The target is glycerol-3-phosphate cytidylyltransferase from Lachnospiraceae.

Target sequence: MGVGDYSVYEPERDYPRRRRLKLPSQGNGFKKYHIGYTAGVFDLFHIGHLNLLRRSKEMCDYLIVGVVTDEQTLWMKGKKPYIPFEERMEIVRSCRYVDEVVEVPAQYPDIQDAYGIYHFDCQFSGNDHAEDPHWLAQQRYLRERGSELYFFPYTQGTSSTMLQEALKRESGNKGAEQ

Starting minibinder: QNDDDDDDDDRREEIIKRIRQLMYKLYTVFRQIIREIEDGGDDELLRLLIQYFIKLFRELIQAIIELFQ

In silico complex, binder last:
């Protein structure tokens, strides 16, 4: 694993915050959170991804979305995404709920790494990891610093798993009945 | 080659996929264990993290064994 090599990568140097703090975040306070963050692979972008981003934006003034690199996805998911990283970035960036798109660097893959860079008020997740001690530790880390980790309820519709399975069936069922 | 070789290749690919995922998870959990030690964190959370690490490590060993069956 190449994860954990910090010798050539410094988050604040390499990924400077945009001037999003100039947004009317402090003066307007219209939504529950000022800065929201969510991260994912966003491969084969579908309605489940869109619902996550929409629900996140409904709760924050400014939504930062992290996109995982191809190499990191290989280790996280065991296989590379179908859509290359740069294209996944551009697709997510074009979504009207997204204010900023950033890379999730392999060296800093965790929630608390992202918090150290962006100082978000809430990270949103579509998946509940409540039984995972690593996620519990990340949640505690955020709570101690005035932030939080929020899980959305179950979402219905198309998922990356369903799409990947459909593509697998098409390749395997060429010329065959369903 | 025959069709049995294709099925065996698919099985091996799934096992390798699981091995990658386990190695990644082991790394992230290990990082968190070190953070908890350094921060003087919650002893119960540290215990849960260590138990989880051991569980994942056992799963990794089992996956490696299956790869060579």
């Amino acid at each position: 694993m190449g994860v954990g090599d910090y010798s050539v990568y410094e988050p604040e140097r390499d990924y400077p915050r945009r001037r999003r703090l100039k947004l009317p975040s402090q003066g307007n306070g219209f939504k529950k959170y000022h800065i929201g963050y969510t991260a994912g692979v966003f491969d084969l972008f579908h309605i489940g991804h869109l619902n996550l981003l929409r629900r996140s934006k409904e709760m924050c003034d400014y939504l930062i979305v992290g996109v995982v690199t191809d190499e990191q996805t290989l280790w996280m998911k065991g296989k590379k995404p179908y859509i290359p990283f740069e294209e996944r970035m551009e697709i997510v960036r074009s979504c009207r709920y997204v204010d900023e798109v950033v890379e999730v660097p392999a060296q800093y893959p965790d929630i608390q790494d992202a918090y150290g860079i962006y100082h978000f008020d809430c990270q949103f997740s579509g998946n509940d990891h409540a039984e995972d001690p690593h996620w519990l530790a990340q949640q505690r880390y955020l709570r101690e610093r005035g932030s939080e980790l929020y899980f959305f309820p179950y979402t219905q519709g198309t998922s990356s798993t369903m799409l990947q399975e459909a593509l697998k069936r098409e390749s395997g069922n060429k010329g065959a009945e369903q | 080659q025959n069709d049995d070789d294709d099925d065996d290749d698919d099985r091996r690919e799934e096992i390798i996929k699981r091995i990658r995922q386990l190695m990644y998870k082991l790394y992230t959990v290990f990082r968190q264990i070190i953070r908890e030690i350094e921060d003087g964190g919650d002893d119960e959370l540290l215990r849960l993290l260590i138990q989880y690490f051991i569980k994942l490590f056992r799963e990794l060993i089992q996956a490696i064994i299956e790869l060579f069956q």

All structures and substitution effects here are computed predictions, not measurements.

The first candidate is Y24K/K25R, on the binder's first helix. Y24 rests against the target's W75 and M76, while K25 only grazes its D132. Predicted affinity is far lower, and the model cannot place the binder reliably. Losing an aromatic ring beside two hydrophobic side chains is a plausible cause, though K25R may contribute.

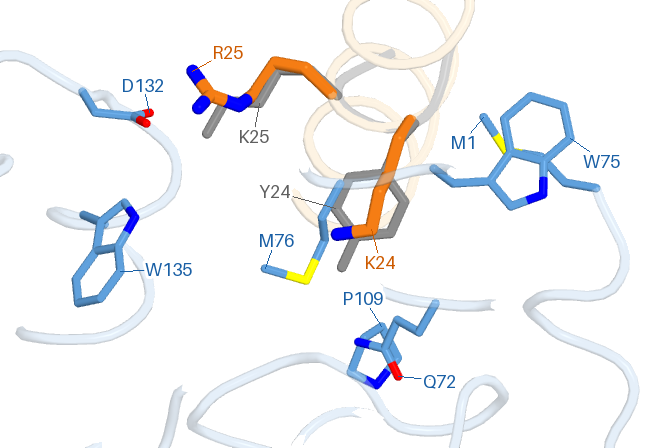
Y24K/K25R laid onto the earlier pose near target W75, M76 and D132, with old side chains gray, new ones orange and target residues blue. These views use one predicted model apiece and draw its polar contacts as dashes; a bond that most other predictions lack is treated as absent in the text.

Q32D changes a first-helix glutamine that contacts target H134 and A137 and hydrogen-bonds to Q138. Predicted binding after the substitution is improved. Aspartate keeps those contacts and adds a hydrogen bond to H134, suggesting that a short acceptor suits this spot. This becomes the working design.

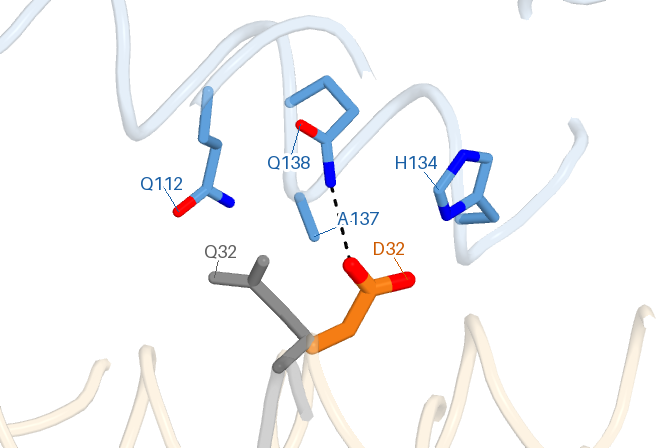
Q32D beside target H134, A137 and Q138.

Q21H/D32L replaces that aspartate along with Q21, which hydrogen-bonds to the backbone of target K77. In the modelled complex, this variant binds far less favorably than the working design, with no dependable pose. Leucine cannot hydrogen-bond through its side chain, and histidine may not reproduce glutamine's reach, so either could be responsible.

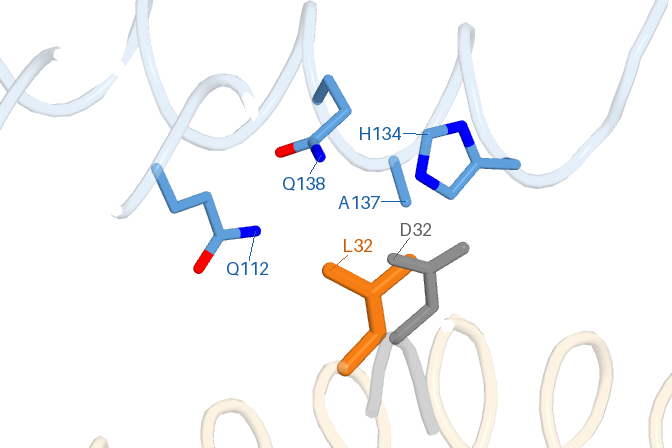
D32L beside target H134, A137 and Q138.

D32N alters only the aspartate bonded to target H134 and Q138. The variant's predicted engagement with the target fades sharply, leaving no trustworthy placement. Asparagine is nearly the same size but is neutral and swaps an acceptor oxygen for a donor group, so the carboxylate itself seems to matter.

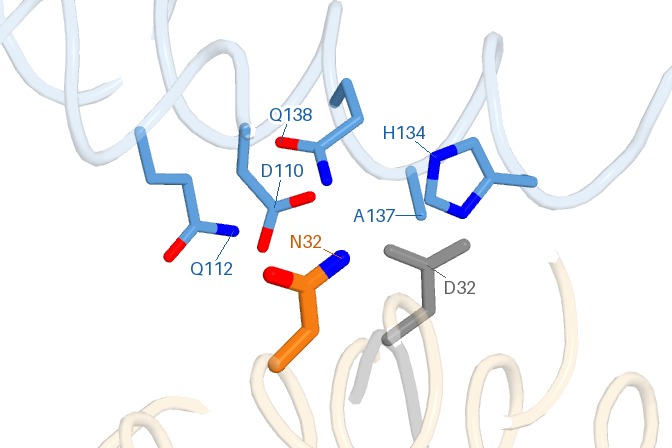
D32N among target D110, H134 and Q138.

Y27N/L49R spans both binder helices. Y27 has no consistent contact, while L49, on the second helix, lies against target P133 and A137. The predicted effect is strongly unfavorable for binding, and the pose becomes uncertain. Arginine probably suits that small nonpolar patch poorly, but the loss of Y27 cannot be ruled out.

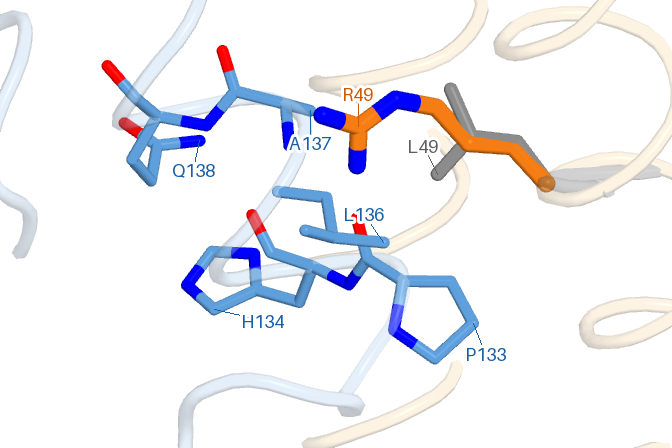
L49R laid onto the earlier pose near target P133 and A137.

In K17Q/M23S, the outgoing lysine touches target G78 and sits near the like-charged K79, and the methionine leans on target W75. On this prediction, the pair would make binding stronger. Q17 contacts G78 and K79, S23 hydrogen-bonds to W75, and binder Y27 now meets W75 too. Relieved repulsion and better contact around the indole could both help, and the working design takes both substitutions.

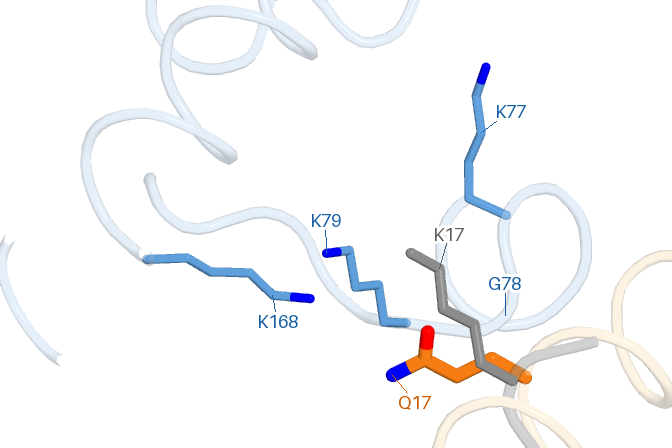
K17Q beside target G78 and K79.

S23T adds a methyl group to the serine bonded to target W75. Predicted affinity is about the same. Threonine keeps the hydrogen bond, so either hydroxyl apparently serves, and serine stays.

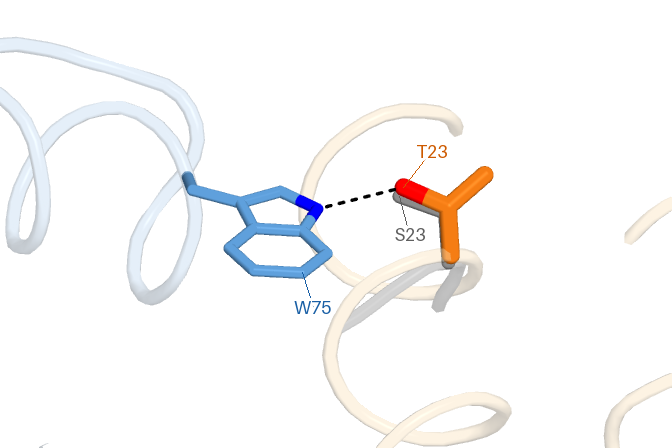
S23T beside target W75.

T28Q lengthens a first-helix residue that only brushes target H134. Modelled binding is essentially unchanged. Glutamine hydrogen-bonds to target D110 and H134, but binder S23 loses its bond to W75, and contacts around target G78 and K79 thin out. The gains and losses may cancel, and T28 remains.

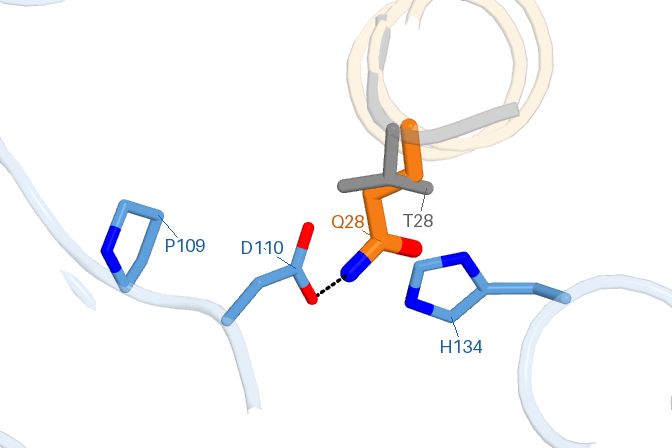
T28Q near target P109, D110 and H134.

D32S shortens the aspartate that bonds to target H134 and Q138 despite the like-charged D110 nearby. The modelled variant binds less favorably than the working design, which keeps D32. Serine holds only the H134 bond, and binder contacts with target A137 and R140 drop away. Aspartate's ability to bridge H134 and Q138 probably outweighs the repulsion, though the contacts do not explain why asparagine fares worse than serine.

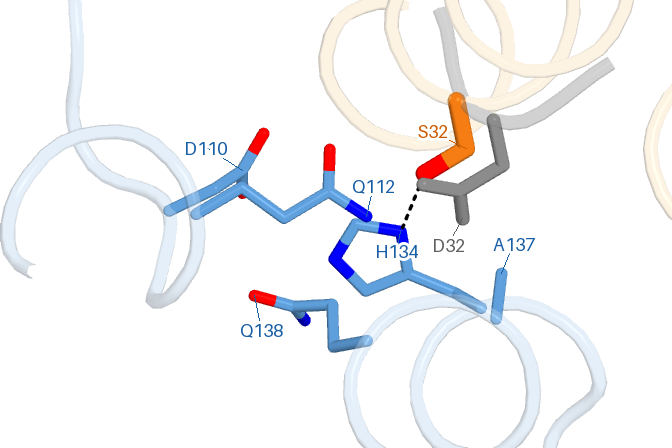
D32S among target D110, H134 and Q138.

Y27E/E36M replaces a tyrosine lying against target W75 and P109 and a glutamate salt-bridged to target R140. Engagement is predicted to weaken. E27 makes only glancing contact with the target, M36 finds no lasting partner, and S23 loses its hydrogen bond. Giving up either the ring or the charge pair could account for the decline.

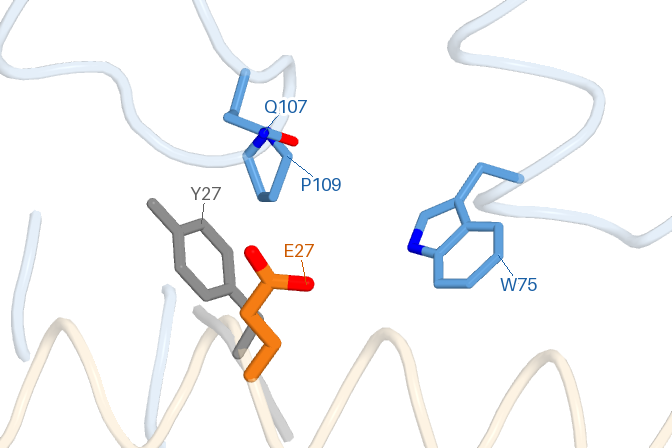
Y27E near target W75, Q107 and P109.

L45Y enlarges a second-helix leucine nestled against target L136, A137 and R140. The computed effect is strongly unfavorable, with no reliable docking. Tyrosine may simply be too bulky to sit against this target helix.

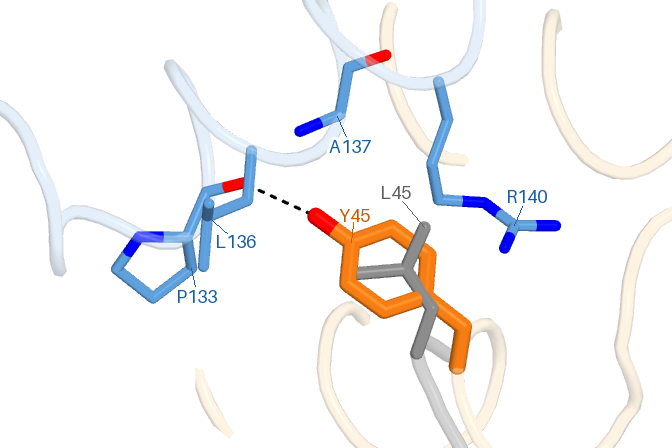
L45Y near target L136, A137 and R140.

R20Y/Y24F changes two first-helix positions. R20 contacts target L74 and G78, bonding to the latter's backbone, while Y24 covers target W75, M76 and P109 and bonds to the P109 backbone. On this prediction, binding would be stronger. Both hydrogen bonds go, but Y20 spreads over L74, W75 and G78, F24 keeps the nonpolar contacts, and binder Y27 gains a bond to the backbone of target Q107. Aromatic packing seems to be worth more here than the lost bonds. The pair enters the working design, though neither substitution can be credited alone.

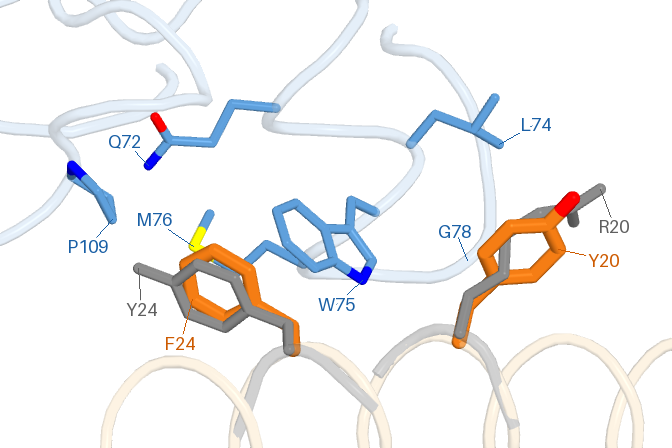
R20Y/Y24F around target L74, W75, M76, G78 and P109.

T28Q returns on this new background, where threonine skims target P109, D110 and H134. Predicted affinity is higher. Glutamine again bonds to D110 and H134, this time without costing contacts elsewhere. Binder K25 also gains a salt bridge to target D132, and binder D42 reaches target R140. The aromatic pair may let the helix accommodate Q28, which shows why a neutral substitution can deserve a second try. It is carried forward.

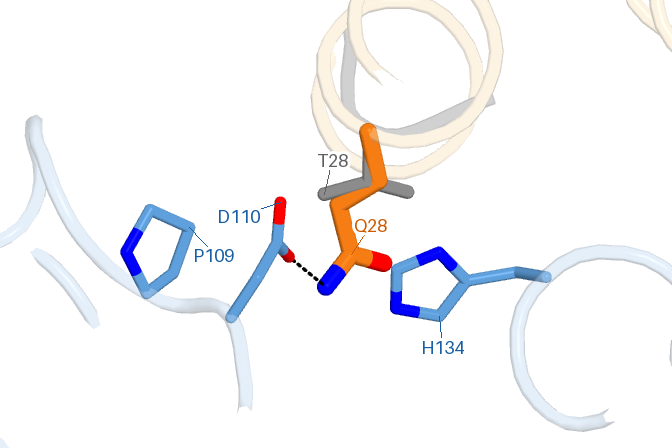
T28Q beside target P109, D110 and H134.

F24L/R31H replaces the ring against target Q72, W75, M76 and P109, plus an arginine salt-bridged to target D110 and D113. Predicted binding is greatly reduced. The binder shifts, neither new residue holds a contact, and S23 and Y27 lose their grip on target W75. Leucine offers less flat surface, and histidine is shorter than arginine and mostly uncharged, so both may contribute.

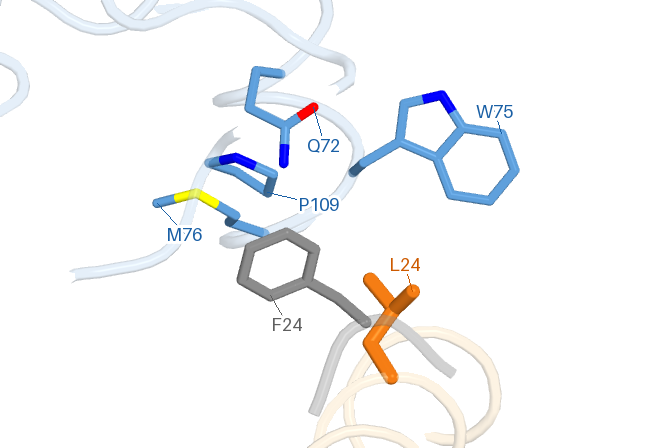
F24L near target Q72, W75, M76 and P109.

Q28I swaps out the amide bonded to target D110 and H134. In the model, the variant binds less favorably than the working design. Isoleucine still touches H134 but cannot make those bonds, and binder Y27 loses contact with target Q107 and P109. With the aromatic pair present, this position appears to need both reach and polarity.

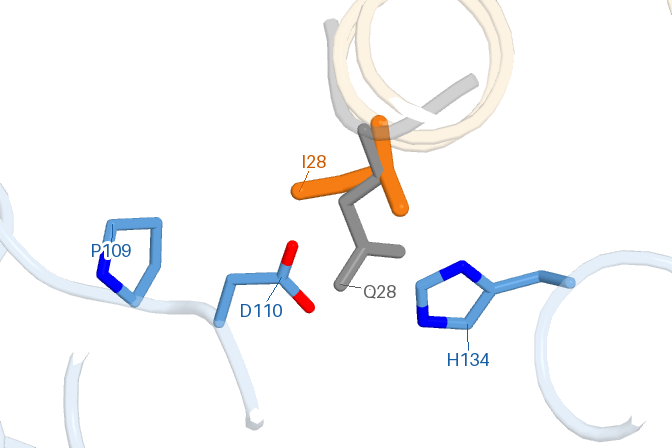
Q28I beside target P109, D110 and H134.

The best design overall is therefore K17Q/R20Y/M23S/Y24F/T28Q/Q32D. It is predicted to bind far better than the start, with a confidently modelled interface.

Final sequence: QNDDDDDDDDRREEIIQRIYQLSFKLYQVFRDIIREIEDGGDDELLRLLIQYFIKLFRELIQAIIELFQ

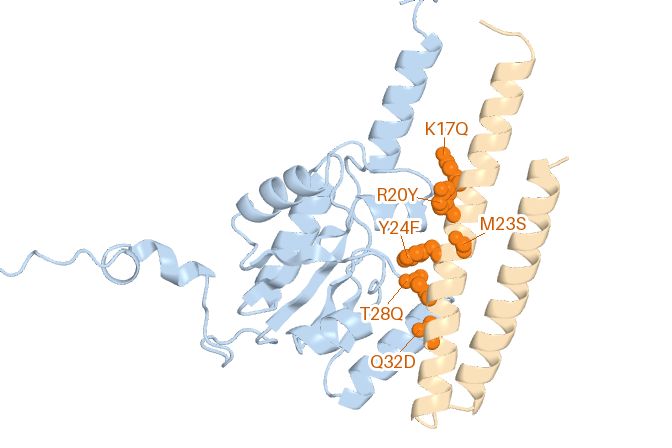
The whole final complex, with the target pale blue, the binder pale orange and side chains that differ from the start as orange spheres.

The predictions favor a first helix that surrounds the target's W75 region with aromatics at binder positions 20, 24 and 27, plus serine or threonine at 23. Neutral Q17 and Q21 sit along the target's K77–G78 loop. Further along the helix, the preference turns polar: glutamine at 28 links target D110 and H134, and aspartate at 32, the best-supported single choice, bridges H134 and Q138. Binder K25, R31 and R35 complement the target's acidic D132, D110 and D113, while E36 pairs with its R140. On the second helix, leucines at 45 and 49 and Y52 cover target P133 and A137.

The clearest things to avoid are asparagine or serine at 32, isoleucine at 28 and tyrosine at 45. Nonaromatic residues at 24 or 27, arginine at 49 and breaking the salt bridges at 31 or 36 also look unfavorable, though each appears only in a paired substitution.